# Side-chain swaps in a minibinder against GloC

The target was the bacterial hydroxyacylglutathione hydrolase GloC.

Target sequence: MFLKTMVVGPIGTNCYLVGCQETKEGAVIDPGAEGERILAAAREAGLKIRYIINTHGHIDHIGANGAIKNATGAAILIHRDDAPFLTEPGRNLSVLMGTRVSSPGADRLLQEGDTITVGRTITLTVIHTPGHTPGGICLQGEGLIFTGDTLFAGSIGRTDFPGGSFNQLLNSIKEKLFVLDDELEIYPGHGPASTIGAERADNPFFT

Starting minibinder sequence: DMYAMFMAQVMKFRIRLLKIVELSKDKREAREGLDDLQEDVEEMLDALEGQEEYKDIADKLKEIIKDIKDLKERLAQ

Here is the predicted structure of the unmutated complex.
């Protein structure tokens, strides 16, 4: 699997570029900003972007959805409970930026247990982990999991603002993530990578 | 020019607000960040109040202060 991490936007969002090495089909996870830079990286890797996958609908994760879709024709995928965030600036935090920015709407609505196949060799399984937003998800692949703003190295997503719930997020992590293999690599929406085992052992919100 | 400089500062306040909402580690850090941001925004608003040339900038600063106060109320719940 091709995997490239790009830190984009003014608050540092991890955009992930994934690609099937056999077919060169790819997906972009959380293109929060800098669409031209993301597109250039996809071209350099020889990838045909088929999917834009949003782990949740906040502006810092969706901000380049439109630019990527316009250039590639890629389908936008998001959990059904966050789908309104794409088109409603009052819900995606863009109003905090003093703007009314929206994404194109979802082409496919996701739910718990859905799979996304990228090319021939990549399968991402949707895990619904609400608490940061109502439709927050993780995407589990082989040996790794993209956790969005659910679980970070040494922290968890904020839950104090509209659409969030602290107890819900803690339960999502404990019941759905901490039951996974210790060696599973975490690729979060912000900050450095980690593992399930490390976070189960040492994350201050659970220890 | 001065107008462009003030607009850039308004955007910096907006970015700082988004960072507090998305990236603060806990309620205490978020509340402290909102308090500090509000003081900085109010200082700039006071400097621009009454200057007709910058009325739209002053209005944007008032909107930021309203958003900060709304967020502080949510944290108190």
């Amino acid at each position: 699997m091709f995997l490239k991490t790009m830190v984009v936007g003014p608050i540092g969002t991890n955009c992930y570029l994934v690609g099937c090495q056999e077919t060169k089909e790819g997906a972009v996870i959380d293109p929060g900003a800098e669409g031209e830079r993301i597109l250039a990286a996809a071209r350099e890797a020889g990838l045909k972007i088929r999917y834009i996958i949003n782990t949740h609908g906040h502006i810092d994760h969706i901000g380049a959805n439109g630019a990527i879709k316009n250039a590639t024709g890629a389908a936008i995928l998001i959990h059904r409970d966050d789908a309104p965030f794409l088109t409603e600036p009052g819900r995606n935090l863009s109003v905090l930026m003093g703007t009314r920015v929206s994404s194109p709407g979802a082409d496919r609505l996701l739910q718990e247990g859905d799979t996304i196949t990228v090319g021939r060799t990549i399968t991402l399984t949707v895990i619904h982990t609400p608490g940061h937003t109502p439709g927050g998800i993780c995407l589990q692949g082989e040996g790794l999991i993209f956790t969005g703003d659910t679980l970070f190295a040494g922290s968890i997503g904020r839950t104090d603002f509209p659409g969030g719930s602290f107890n819900q997020l803690l339960n999502s992590i404990k019941e759905k993530l901490f039951v996974l293999d210790d060696e599973l690599e975490i690729y979060p929406g912000h900050g450095p990578a980690s593992t399930i085992g490390a976070e189960r052992a040492d994350n201050p919100f659970f220890t | 020019d001065m107008y462009a400089m003030f607009m850039a500062q308004v955007m910096k306040f907006r970015i700082r607000l988004l960072k507090i909402v998305e990236l603060s580690k806990d309620k205490r850090e978020a509340r402290e960040g909102l308090d500090d941001l509000q003081e900085d925004v109010e200082e700039m608003l006071d400097a621009l109040e009454g200057q007709e040339e910058y009325k739209d900038i002053a209005d944007k600063l008032k909107e930021i202060i309203k958003d900060i106060k709304d967020l502080k109320e949510r944290l108190a719940q």

All structures and binding effects described here were computed, and none was measured.

## Trial 1: E22K

The swap E22K, in the binder's first helix, gave a predicted gain. E22 had hydrogen-bonded to target H58 and H132, but its negative charge lay close to the target's acidic D60 and D149. K22 formed salt bridges with those aspartates, kept the histidine hydrogen bonds and added another to target H56.

Turning repulsion into attraction probably explained the gain, which came despite the loss of a hydrogen bond from the backbone of binder D26 to target R158. This variant became the working design.

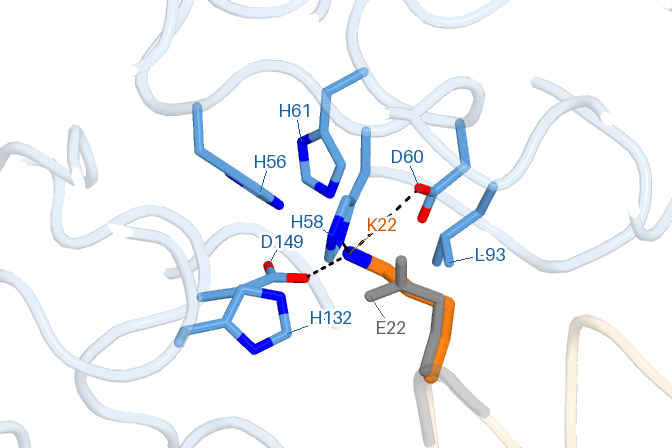
E22K, with the old side chain in gray, the new one in orange, and target H56, H58, D60, H61, L93, H132 and D149 in blue. The close-ups each come from a single predicted structure, whose polar contacts are dashed; the text counts only contacts that most of the models share.

## Trial 2: I15D

With I15D in helix 1, the modelled interaction stayed about the same. The isoleucine had rested against target P10, and the aspartate did too, suggesting that this contact did not require a hydrophobic side chain. The working design kept I15.

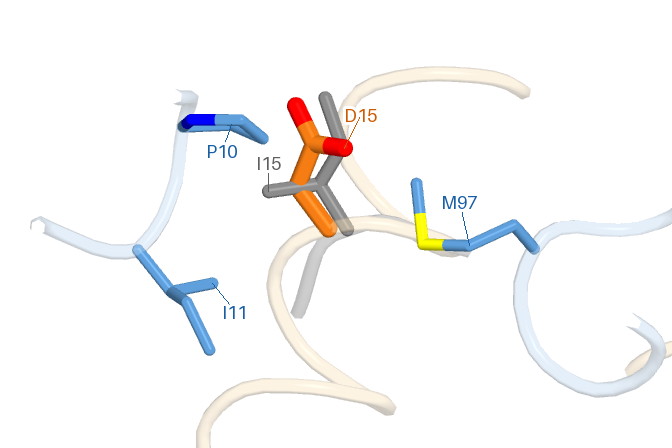
I15D beside target P10, I11 and M97.

## Trial 3: L17Y

L17Y, also in helix 1, was strongly disfavored by the calculation. The leucine had packed against target L96, whereas the tyrosine variant could not be placed with confidence. A large aromatic ring may have been hard to accommodate, but there were no reliable new contacts to confirm that. The swap was dropped.

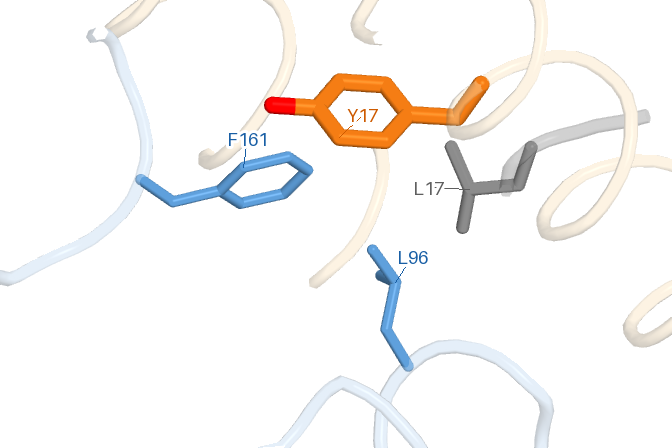
L17Y with target L96 and F161.

## Trial 4: L23M

At the end of helix 1, L23M was predicted to diminish binding. In the working design, L23 touched target I11 and H190, while methionine reached only H190. The branched leucine seemed better shaped to span the two. The backbone hydrogen bond from binder D26 to target R158 returned without rescuing the variant, and L23 stayed.

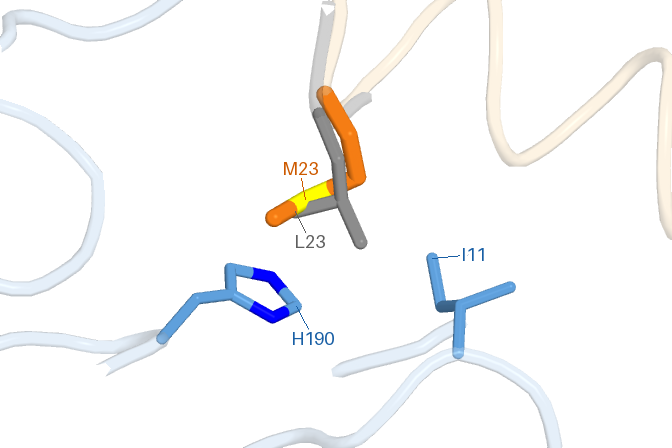
L23M near target I11 and H190.

## Trial 5: K27R and R74P

Pairing K27R in helix 2 with R74P in helix 3 left the prediction essentially unchanged. R27 made a salt bridge with target D160, where the lysine had only packed. P74 gave up the arginine's contact with target P162 and merely grazed D160, and binder L23 lost touch with target I11.

The salt bridge may have offset the lost packing or proline's tendency to disturb a helix, but neither swap was tested alone. Neither was carried forward.

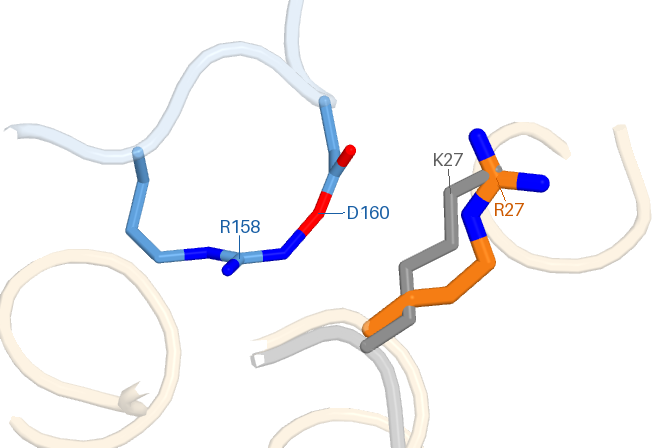
K27R with target R158 and D160.

## Trial 6: K19R and L71H

The variant combining K19R in helix 1 and L71H in helix 3 was superior by the score. R19 preserved the lysine's packing against target I11 and added a hydrogen bond to the backbone of target P10, a job suited to arginine's long reach and several donor groups. H71 lost the leucine's contact with target F161 and only brushed D160, while binder R74 gained packing against that same aspartate.

The new hydrogen bond was a plausible contributor, although the effects of the two swaps could not be separated. Both entered the working design.

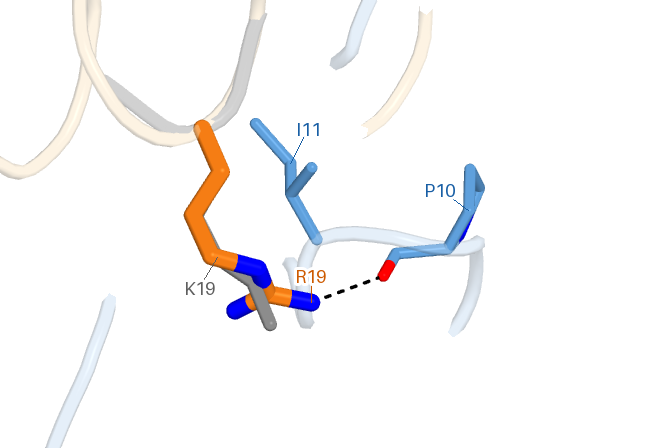
K19R alongside target P10 and I11.

## Trial 7: L18I

L18I in helix 1 produced a large predicted loss. L18 had nestled among target I11, I59, L93 and M97, and isoleucine retained only the contact with M97. The two side chains have the same size and similar hydrophobicity, so shape was the likely cause: branching closer to the backbone apparently kept isoleucine from filling this hydrophobic patch.

Contacts gained elsewhere, from binder D26 to target R158 and binder H71 to target D160, did not compensate. L18 was retained.

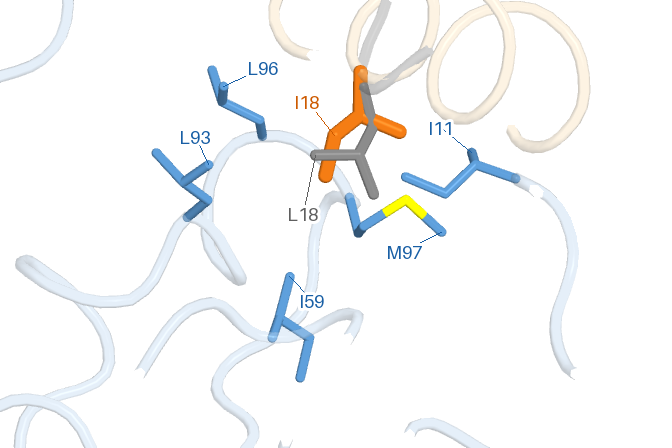
L18I with target I11, I59, L93, L96 and M97.

## Trial 8: V21A

The calculation was largely indifferent to V21A in helix 1. Valine had touched target L96 and F161, and the smaller alanine kept only F161. Binder L17 gained contact with target L96, and binder K22 and H71 with target F161, though binder R74 lost target D160. Neighboring side chains may thus have covered for the missing bulk. The working design kept V21.

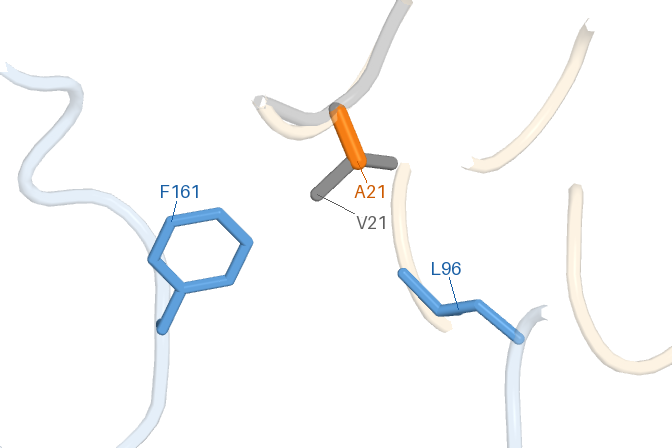
V21A next to target L96 and F161.

## Trial 9: M11K

M11K, earlier in helix 1, brought neither a predicted gain nor a loss. The methionine had only skimmed target M97, and the lysine found no consistent partner. This position appeared too peripheral for the added charge to matter, and the swap was set aside.

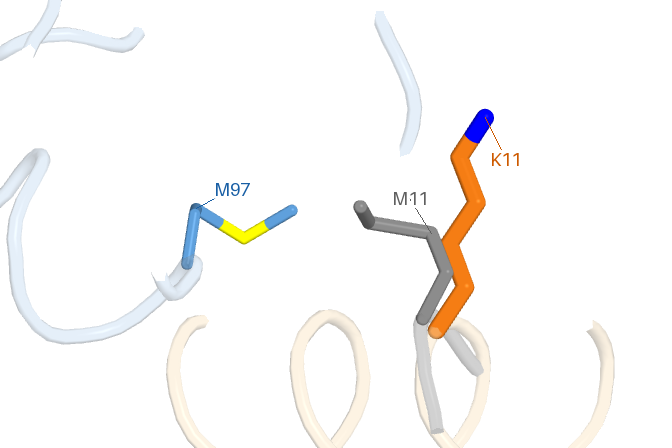
M11K shown with target M97.

## Trial 10: D67H

The modelled interaction got stronger with D67H in helix 3. The aspartate had scarcely reached target V95. Histidine hydrogen-bonded to that residue's backbone and packed against both V95 and L96 of the target. A mostly neutral ring that can still hydrogen-bond probably suited this hydrophobic stretch better than a carboxylate did.

Elsewhere, binder L17 gained packing against target L96, and binder H71 against target D160, while binder R14 lost its hydrogen bond and packing with target L96. D67H joined the working design.

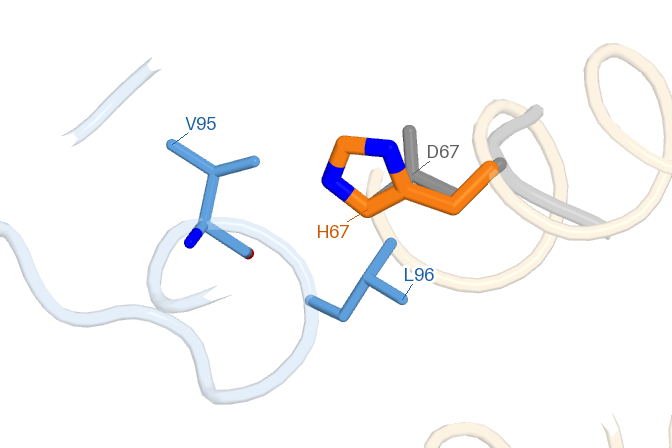
D67H beside target V95 and L96.

## Trial 11: M11L

M11L came out about level with the working design by the score. Like the methionine, leucine made only glancing contact with target M97. Together with the lysine result, this suggested that binder position 11 contributed little to the interface. M11 remained.

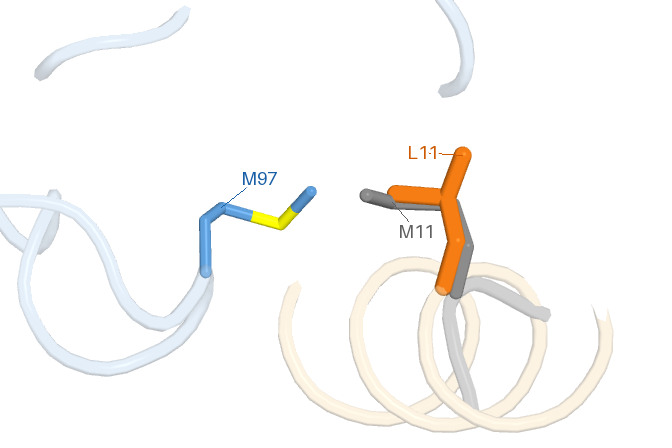
M11L and target M97.

## Trial 12: L17Y

L17Y, now made in the working design containing R19, H67 and H71, was again predicted to diminish binding sharply. This time the tyrosine packed against target L96, as leucine had, but its neighbors suffered. Binder L18 lost target I59, binder V21 lost target L96, and binder K22 no longer packed against target H58.

New packing from binder K22 to target F161 and a hydrogen bond from binder H71 to target D160 did not make up the difference. The bulky ring may have kept helix 1 from seating closely. The swap was rejected.

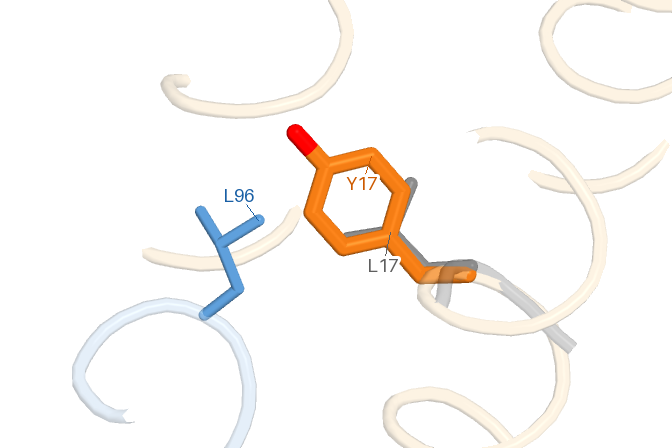
L17Y beside target L96.

## Trial 13: L17F

With L17F, the modelled interaction got weaker, though less severely than with tyrosine. Phenylalanine also kept the contact with target L96, and binder K22 again gained target F161. However, binder L18 and V21 lost target I59 and L96, respectively, and binder H67 lost its hydrogen bond to the backbone of target V95.

The shared pattern pointed to ring bulk as the problem, with tyrosine's hydroxyl perhaps adding to the cost. L17 stayed in the working design.

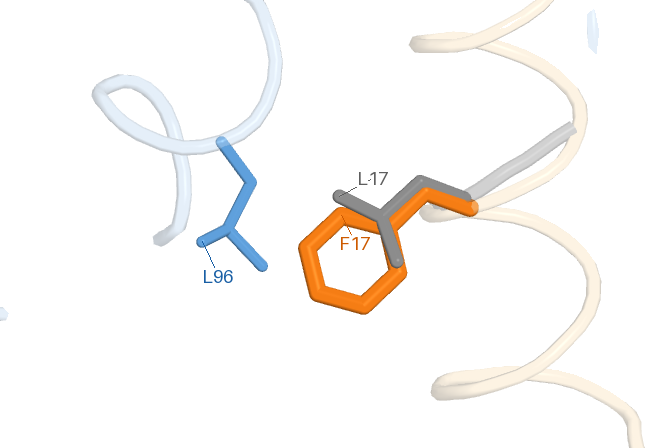
L17F with target L96.

## Trial 14: D26N and H71Y

D26N, in the loop after helix 1, and H71Y, in helix 3, together made no appreciable difference to predicted binding. Asparagine remained as marginal to target R158 as aspartate had been, and tyrosine lay against target D160 as histidine had. Binder R14 lost its contact with target G98. The lack of a new partner for either side chain was consistent with the flat result, and neither swap was kept.

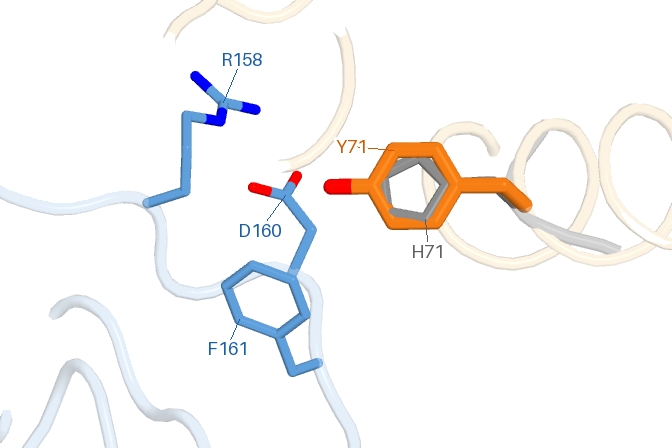
H71Y with target R158, D160 and F161.

## Trial 15: I15V

I15V was neither favored nor disfavored by the calculation. The shorter valine still rested against target P10, as both isoleucine and aspartate had, so this contact seemed tolerant of modest changes in size as well as polarity. I15 was left in place.

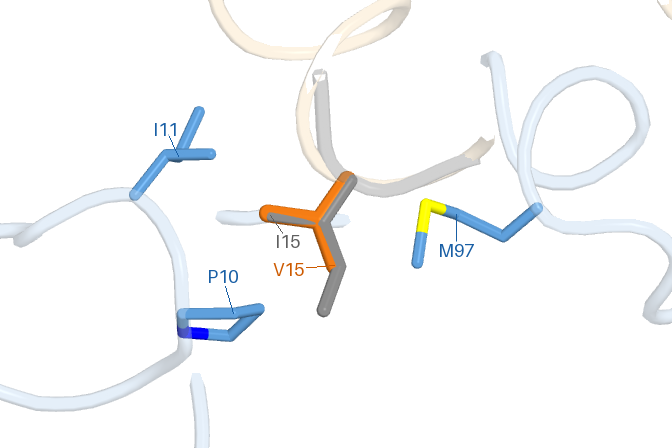
I15V near target P10, I11 and M97.

## Trial 16: D26Y

The loop swap D26Y was predicted to boost binding. Aspartate had hardly engaged target R158, whereas tyrosine packed against target F205. The adjacent binder residue K25 also gained a hydrogen bond to the backbone of target G154 and packing against target S155 and F205. Binder V21 lost its contact with target L96.

The pairing of aromatic rings probably helped settle the loop against the target, a contact that the smaller asparagine had not made in trial 14. D26Y was carried into the working design.

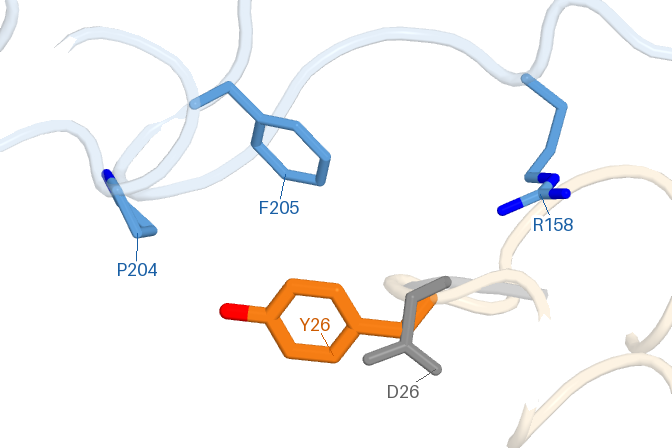
D26Y with target R158, P204 and F205.

## The final design

The best design overall carried K19R, E22K, D26Y, D67H and L71H. It was far superior to the starting design by the score, and its interface was predicted with confidence.

Final sequence: DMYAMFMAQVMKFRIRLLRIVKLSKYKREAREGLDDLQEDVEEMLDALEGQEEYKDIADKLKEIIKHIKDHKERLAQ

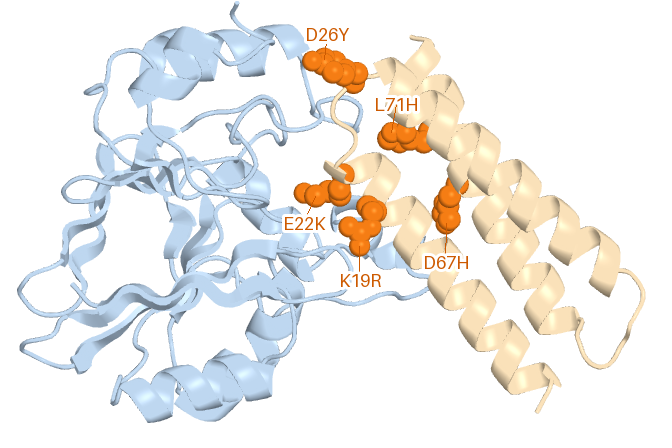
The whole final complex, with the target in pale blue, the binder in pale orange and the side chains that differ from the start as orange spheres.

## What GloC wants from a binder

The predictions placed the heart of the interface on binder helix 1. They favored lysine over glutamate at position 22, where a positive charge met target D60 and D149 among the histidines. They also favored leucine at binder position 18 for the patch formed by target I11, I59, L93 and M97, at 17 against target L96, and at 23 against target I11 and H190.

Around that center, the calculation rewarded side chains that extended the contact surface. These were a tyrosine at binder position 26 against target F205, and a histidine at binder position 67 that combined packing with a hydrogen bond to the backbone of target V95. Binder R19, which reached the backbone of target P10, was favored together with binder H71, so the evidence supported them only as a pair.

The predictions argued against an acidic residue at binder position 22, aromatic rings at 17, isoleucine at 18 and methionine at 23. Binder positions 11, 15 and 21 tolerated the swaps tried but gained nothing from them. Overall, predicted binding was best served by matching the target's acidic site with a positive charge, preserving the leucines' shape, and adding ring contacts at the edges.